# Nanobody substitutions against an ArsC family protein

The target is an ArsC family protein.

Target sequence: MRFFGLKTCDTCKKALKALDGQSFDAFDVRADGVNPTDLAAAHGQLGAALMNTRSTTWRGLDEAARDRDPLELLAEHPTLIKRPLIERDGVWTVGWTADVQKTVLEG

Starting nanobody, numbered sequentially along the chain: QVQLVESGGGSVQAGGSLRLSCAASGNTSGIKTMGWFRQAPGKEREGVAALNIVFDVPYYADSVKGRFTVSLDNAKNTVYLQMNSLKPEDTALYYCAARVGSRISLGPTTDEYQYWGQGTQVTVSA

Modelled complex:
């Protein structure tokens, strides 16, 4: 299992606490990045849900930037990736809703 | 390349408290997790607590939850283990360890840690 987040993300902290007793790899989306193959796989499963349009990064983009290829935009602005981004056995999820918790914890 | 130096061990009566320190020096830039292990005579070395320093998330063995607290001083590259409500069964040689990989382990295993201190003795008498 791979976990992608940020130190300042409260949802990431909640998810990490709930994953107590498990062993997995954790990455900072800004410092470590998400490689292009993984980003494309995540976008293929999640589509628009992968993009955090409520972030200050998104609000700072002009309309031309927002219309670009989502994969290029996410690669240039890793803080647009919705967090936590979790991969388990080829299945990608974002956030920590009840449905996501069931998928990740029961997996 | 990484040196870990433990301090703060000693003898205390049951119910007492001790604070262990582990100072890291050398090429510390790759360290992602610092952990505390212990070994009692005739027993296997066991994980006690760990701190993922990327996300500032602590992990504890069930036997020490609520009694022990792990923390980090980033400026000094020093991790602490505050041990409260000590019991005779906490008597052991306590080791600090550091891991350079991205792995977060909730029961720290010795195989995943690359750097080890020499250990500091904690003795808890009835």
């Amino acid at each position: 299992m791979r976990f992608f987040g940020l130190k300042t993300c409260d949802t990431c902290k909640k998810a990490l606490k709930a994953l107590d007793g498990q062993s997995f790899d954790a990455f900072d989306v800004r410092a470590d990045g998400v490689n292009p193959t993984d980003l494309a796989a995540a976008h293929g499963q999640l589509g628009a849900a992968l993009m955090n349009t409520r972030s200050t990064t998104w609000r700072g983009l002009d309309e031309a930037a927002r219309d670009r290829d989502p994969l290029e935009l996410l690669a240039e602005h890793p803080t647009l990736i919705k967090r936590p981004l979790i991969e388990r056995d080829g299945v990608w999820t974002v956030g920590w809703t009840a449905d996501v918790q069931k998928t990740v914890l029961e997996g | 390349q990484v040196q870990l130096v433990e301090s703060g061990g000693g003898s205390v009566q049951a119910g007492g408290s001790l604070r262990l320190s582990c100072a890291a020096s050398g090429n510390t830039s790759g360290i992602k997790t610092m952990g505390w292990f212990r070994q009692a005579p005739g027993k296997e070395r066991e994980g006690v607590a760990a701190l993922n320093i990327v996300f500032d998330v602590p992990y504890y063995a069930d036997s020490v939850k609520g009694r022990f607290t792990v923390s980090l001083d980033n400026a000094k590259n020093t991790v602490y283990l505050q041990m409260n409500s000590l019991k005779p069964e906490d008597t052991a040689l306590y080791y600090c360890a550091a891991r350079v990989g991205s792995r977060i382990s909730l029961g720290p295993t010795t195989d995943e840690y690359q750097y080890w201190g020499q250990g500091t003795q904690v003795t808890v008498s009835a």

All structures and binding outcomes here are computed predictions, and none has been measured in an experiment.

## F55→V and R103→S

In the nanobody's CDR2, F55 rests against target residues F3, G5, L6, K7, L16, A26 and F27. In CDR3, R103 hydrogen-bonds to the target's S23 and, through its backbone, to D25. Replacing them with valine and serine gives a poorer predicted binder.

The mutant cannot be placed reliably on the target. Both side chains shrink, so lost packing or lost polar contact could be responsible. The starting design remains the template, the best design so far, on which each mutant is built and against which it is judged.

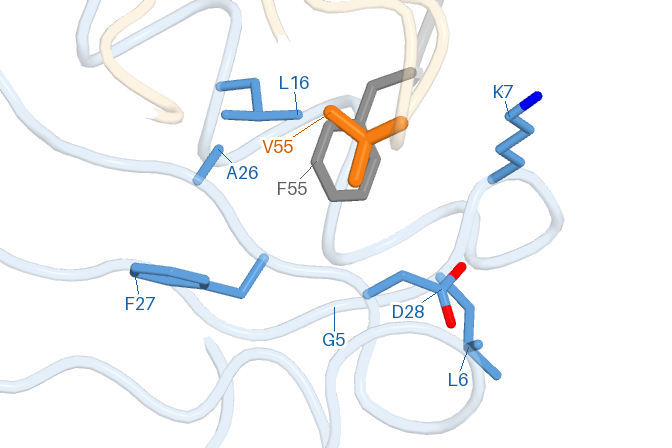
F55→V near target L6, L16, A26 and F27, with the old side chain gray, the new one orange and target residues blue. Throughout, dashed lines are the polar contacts of just the one model drawn; the discussion ignores those that don't recur across predictions.

## S102→P

S102 in CDR3 hydrogen-bonds to target D25, lies against F27 and shares a backbone hydrogen bond with A26. Proline here is predicted to strengthen binding, and the mutant becomes the template.

P102 keeps the backbone bond and packs against D25 and F27. Its ring may hold the loop in a shape suited to pairing with this target strand. That would have to outweigh two lost hydrogen bonds, the serine's to D25 and the neighboring R103's to S23.

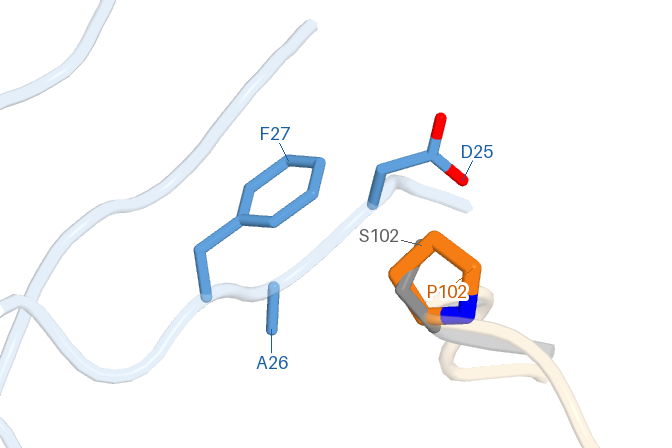
S102→P beside target D25, A26 and F27.

## P102→M and S105→R

Methionine replaces the proline seated on target D25 and F27, while arginine replaces CDR3's S105, which only grazes target S23. Predicted affinity is much lower.

No dependable binding arrangement emerges. Losing proline's rigidity is a plausible cause, although the long, charged arginine could also interfere. The template keeps P102 and S105.

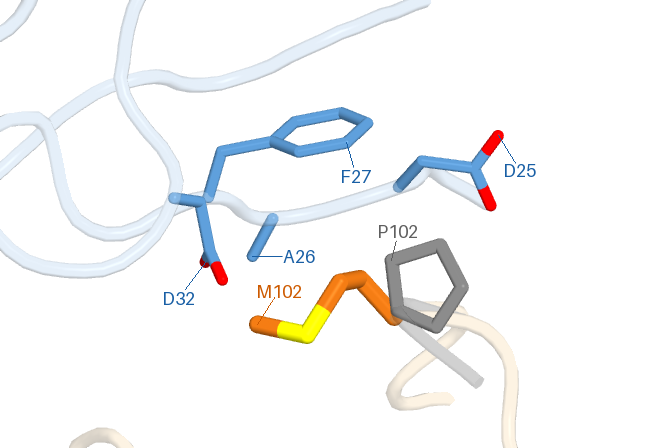
P102→M with target D25, A26, F27 and D32.

## F55→Y and L106→I

The nanobody's F55, nestled among target F3, L16, F27 and their neighbors, gains a hydroxyl. L106 in CDR3, which leans on target D20, becomes isoleucine. The mutant is expected to be a far weaker binder and is discarded.

Its position on the target is uncertain. A hydroxyl may be hard to accommodate in the largely nonpolar patch around F55, but isoleucine's branching next to the backbone could equally disturb CDR3.

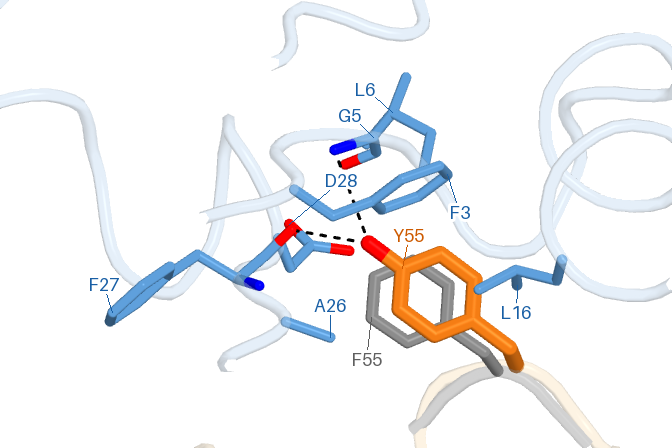
F55→Y among target F3, L6, L16, A26 and F27.

## V54→Q and I104→V

V54 in CDR2 brushes target K7 and D28. I104 in CDR3 packs against target F24 and A26 and makes a backbone hydrogen bond with F24. With glutamine and valine in their places, predicted affinity is about the same, so the template stands.

V104 preserves all of these isoleucine contacts. Q54 meets target D28 and hydrogen-bonds to D32, and the nanobody's F55 also reaches D28. The additions bring no net gain, perhaps because exposed polar groups are already well satisfied by water.

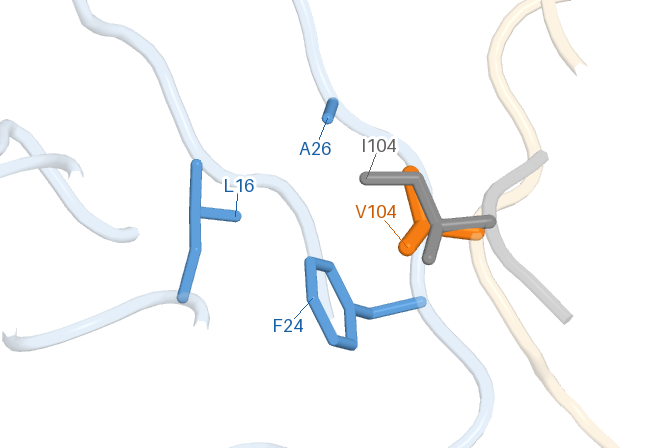
I104→V next to target L16, F24 and A26.

## N52→M and S105→D

N52 in CDR2 has no lasting contact with the target, and the nanobody's S105 lies at the fringe of target S23. Methionine and aspartate at these positions leave predicted binding essentially unchanged, and neither is kept.

M52 packs against target L16 and F24, while D105 only skims Q22 and S23. The nanobody's Y59 gains a hydrogen bond to the L16 backbone and a contact with D20, but F55 loses touch with A26. These gains and losses may cancel.

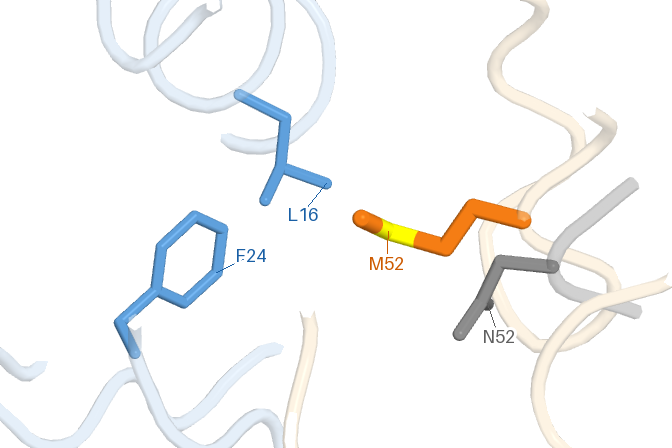
N52→M with target L16 and F24.

## V54→F

Phenylalanine replaces the nanobody's V54, which makes only glancing contact with target K7 and D28. This mutant is inferior by the score and is set aside.

The ring settles against target D28 and A31, and the nanobody's R103 regains its bond to S23. However, F55 loses contact with target F3. A bulky neighbor may pull F55 out of its best fit, trading central packing for peripheral contact.

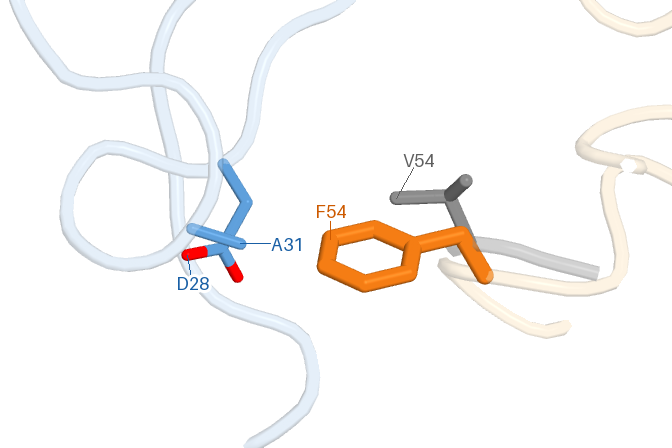
V54→F beside target D28 and A31.

## D56→H and S105→Q

D56 in CDR2 lies against target K7, and the nanobody's S105 scarcely reaches target S23. Changing them to histidine and glutamine is predicted to weaken binding, so the template is unchanged.

H56 still touches K7, and Q105 sits more fully against S23. The contacts offer no clear explanation, though removing a negative charge beside a lysine could cost some attraction.

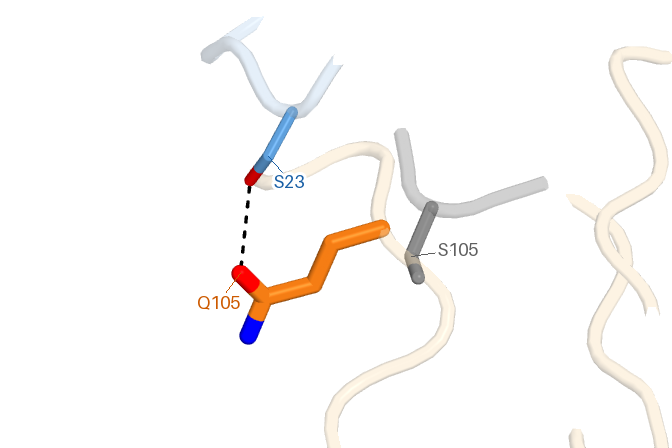
S105→Q next to target S23.

## I53→A and L106→D

I53 in CDR2, in marginal contact with target K7, becomes alanine. The nanobody's L106, resting on target D20, becomes aspartate. The result is a better predicted binder, and both substitutions enter the template.

A53 remains just within reach of K7. D106 lies against target G21 and hydrogen-bonds to S23 through both its side chain and its backbone. A short polar residue probably suits this polar target loop better than leucine, but a benefit from the smaller alanine cannot be excluded.

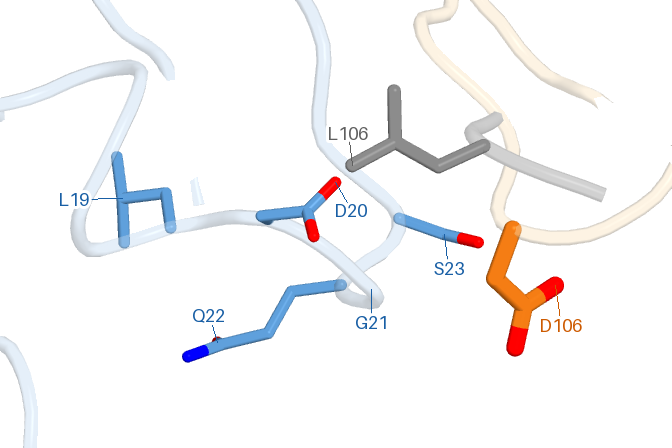
L106→D along target L19, D20, G21, Q22 and S23.

## D56→N and R103→Y

In the new template, D56 forms a salt bridge with target K7, while R103 forms one with target D25 and packs against F24. Asparagine and tyrosine remove both charges. The mutant is a much poorer predicted binder and is dropped.

The model finds no convincing placement for it. Neither salt bridge is now possible, and this mutant alone cannot show which matters more.

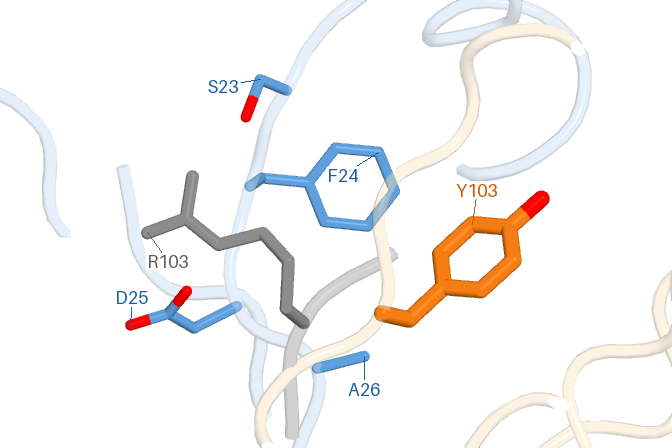
R103→Y with target S23, F24, D25 and A26.

## T33→S and V54→Q

T33 in CDR1, which makes no consistent target contact, becomes serine, and the nanobody's V54, at the edge of target K7 and D28, becomes glutamine. Predicted binding weakens sharply, and neither substitution is retained.

The complex is poorly defined, and the lost contacts are too minor to explain it. Q54 was tolerated earlier, which casts suspicion on S33, perhaps through weaker support of the binding loops. The template and accompanying substitution differed then, so this is tentative.

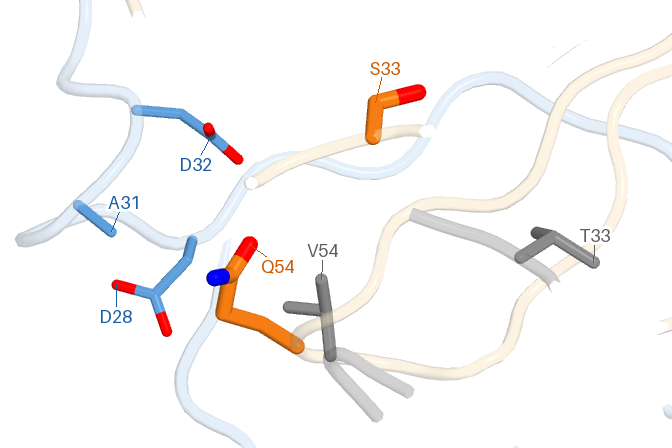
V54→Q and T33→S, shown with target D28, A31 and D32.

## R103→Y

Tyrosine now replaces the nanobody's R103 on its own, at the position that touches target F24 and pairs with D25. By the score, the mutant is far inferior, and arginine stays.

Again there is no trustworthy pose, so this substitution is sufficient for a large loss even with D56 intact. Tyrosine could in principle pack against F24, which suggests that the missing positive charge is the problem.

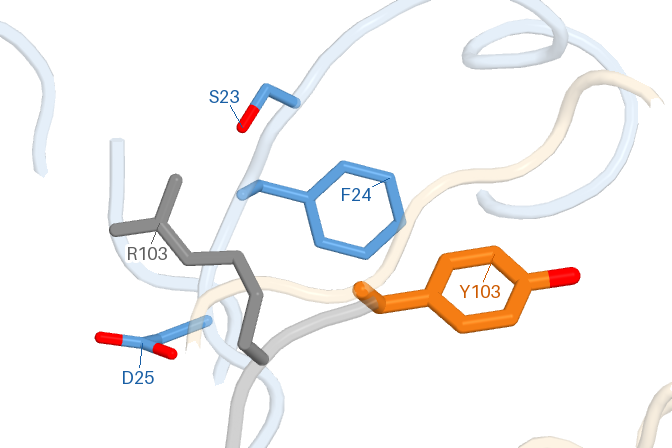
R103→Y near target S23, F24 and D25.

## R103→E

Glutamate reverses the charge of the nanobody's R103, the salt-bridge partner of target D25. The mutant is expected to bind much more weakly and is not adopted.

It has no well-defined position on the target. In the template's arrangement, glutamate would face another carboxylate, probably turning attraction into repulsion.

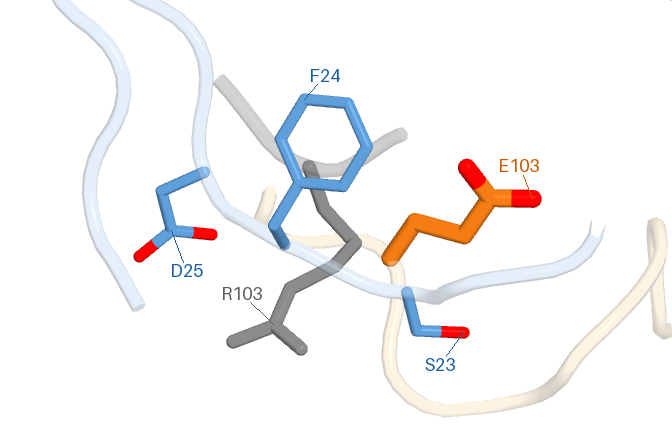
R103→E laid onto the template's pose, with target S23, F24 and D25.

## R103→P

Proline takes the place of the nanobody's R103, which contacts target F24 and D25. Predicted affinity is far lower, and the template is retained.

The nanobody docks differently, with P103 against target F4, F27 and D32 and its backbone hydrogen-bonded to N35. These contacts belong to another pose and do not add to the original interface. Like tyrosine and glutamate, proline cannot form the D25 salt bridge, and it may also distort the loop.

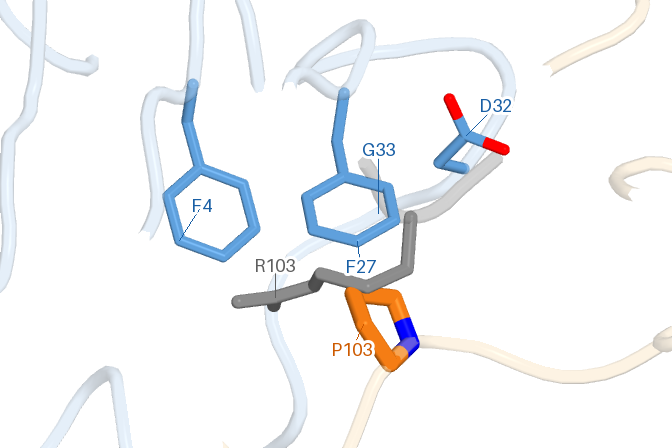
R103→P with target F4, F27, D32 and G33, the template being laid onto the mutant's pose.

## F55→E and I104→L

The nanobody's F55, covering the target patch around F3, L16 and F27, becomes glutamate. I104, which sits on target F24 and A26, becomes leucine. Together they are predicted to weaken binding greatly, and both are rejected.

No reliable complex results. Placing a charge on a nonpolar surface seems the likelier cause, though leucine's different shape may contribute.

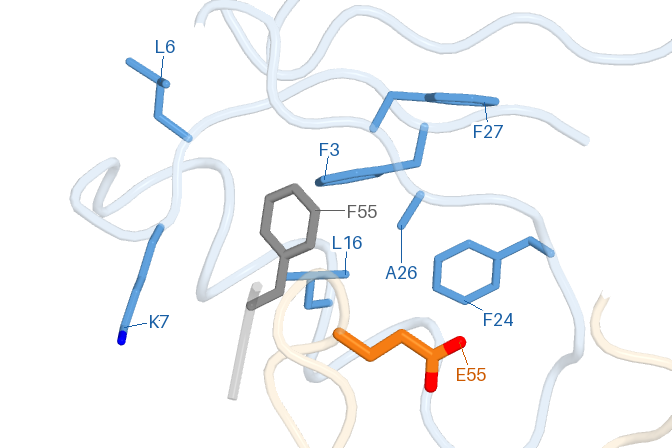
F55→E laid onto the template's pose, with target F3, L6, L16, F24, A26 and F27.

## F55→D

Aspartate alone replaces the nanobody's F55 and its broad contact with target F3, G5, L6, L16, A26 and F27. This is a far poorer predicted binder, so phenylalanine remains.

The mutant's placement is unresolved, and here position 55 alone is responsible. Aspartate is probably too short to cover the patch and too costly to strip of water.

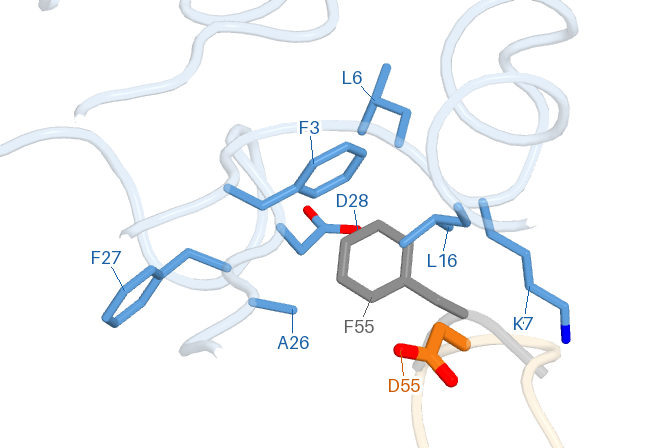
F55→D laid onto the template's pose, with target F3, L6, L16, A26 and F27.

## F55→G and S105→I

Glycine removes the nanobody's F55 ring from the patch around target L16 and F27. Isoleucine replaces S105, which lightly touches target Q22 and S23. The mutant is expected to be a much weaker binder and is not carried forward.

The model cannot settle on a pose. Glycine would leave the patch uncovered, consistent with a need for phenylalanine's nonpolar bulk, but the effect of I105 is not separated out.

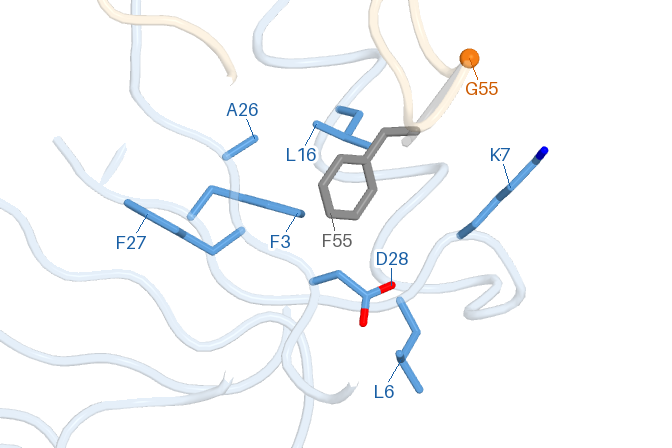
F55→G laid onto the template's pose, with target F3, L6, L16, A26 and F27.

## P102→R and I104→V

The nanobody's P102 packs against target D25 and F27, and I104 against F24 and A26; their backbones bond to A26 and F24, respectively. With arginine and valine substituted, predicted affinity falls steeply, and the template holds.

Both backbone bonds survive. R102 touches F27, adds a hydrogen bond to the A26 backbone and forms a salt bridge with target D32, but the nanobody's K32 loses its own bridge to that residue. V104 no longer reaches A26. In CDR2, A53 gains a backbone bond to target K7, and V54 meets A26 and F27.

The new salt bridge thus only replaces an existing one. Since V104 was tolerated in an earlier mutant, losing proline's constraint is the stronger suspect.

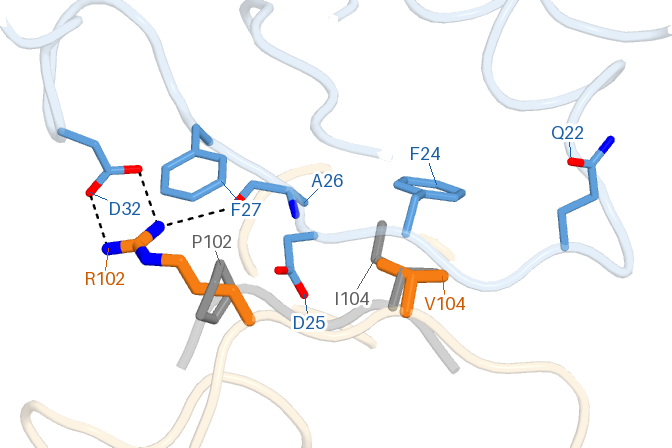
P102→R and I104→V with target F24, D25, A26, F27 and D32.

## P58→E and T109→R

P58 in CDR2 becomes glutamate and T109 in CDR3 becomes arginine. Neither original residue has a persistent contact with the target. The mutant is expected to be a stronger binder and becomes the template.

The new residues make no steady target contact either, so the interface does not explain the gain. An indirect effect on loop shape is possible, and neither substitution can be credited individually.

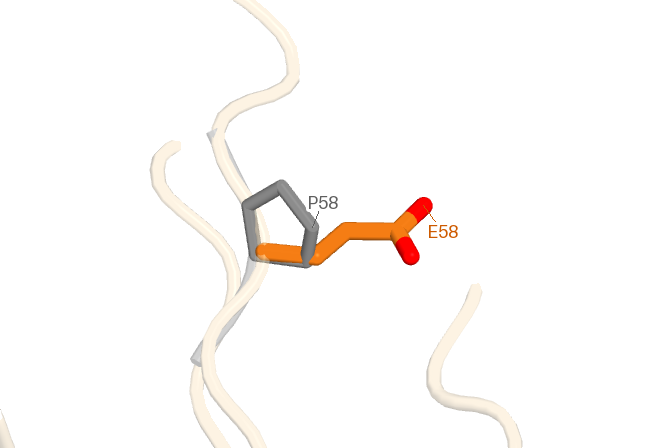
P58→E, with no target residue close enough to be drawn.

## The final design

The best design carries I53→A, P58→E, S102→P, L106→D and T109→R. It is a far better predicted binder than the starting nanobody, although confidence in its modelled interface is only moderate.

Final sequence: QVQLVESGGGSVQAGGSLRLSCAASGNTSGIKTMGWFRQAPGKEREGVAALNAVFDVEYYADSVKGRFTVSLDNAKNTVYLQMNSLKPEDTALYYCAARVGPRISDGPRTDEYQYWGQGTQVTVSA

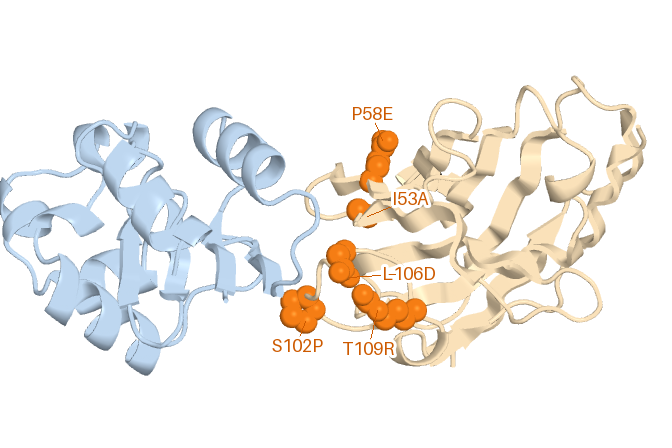
The final complex, with the target pale blue, the nanobody pale orange and side chains that differ from the start as orange spheres.

## What the predictions favor

The predictions favor phenylalanine at nanobody position 55, covering the target patch formed by F3, G5, L6, K7, L16, A26 and F27. Every mutant that replaces it does worse, although only aspartate is tested alone.

CDR3 is best kept paired with the backbone of target F24 and A26. The favored residues are rigid proline at 102, arginine at 103 opposite target D25, and a branched nonpolar residue at 104, preferably the existing isoleucine. Aspartate at 106 appears to suit target G21 and S23, though it arrives together with A53. The nanobody's D56 and K32 complement target K7 and D32, respectively.

The predictions argue against shrinking or charging residue 55, removing the positive charge at 103, placing a bulky ring at 54 or exchanging P102 for a long, flexible side chain. Extra peripheral contacts offer little by themselves, and may cost predicted affinity when they disturb the central packing or an existing salt bridge.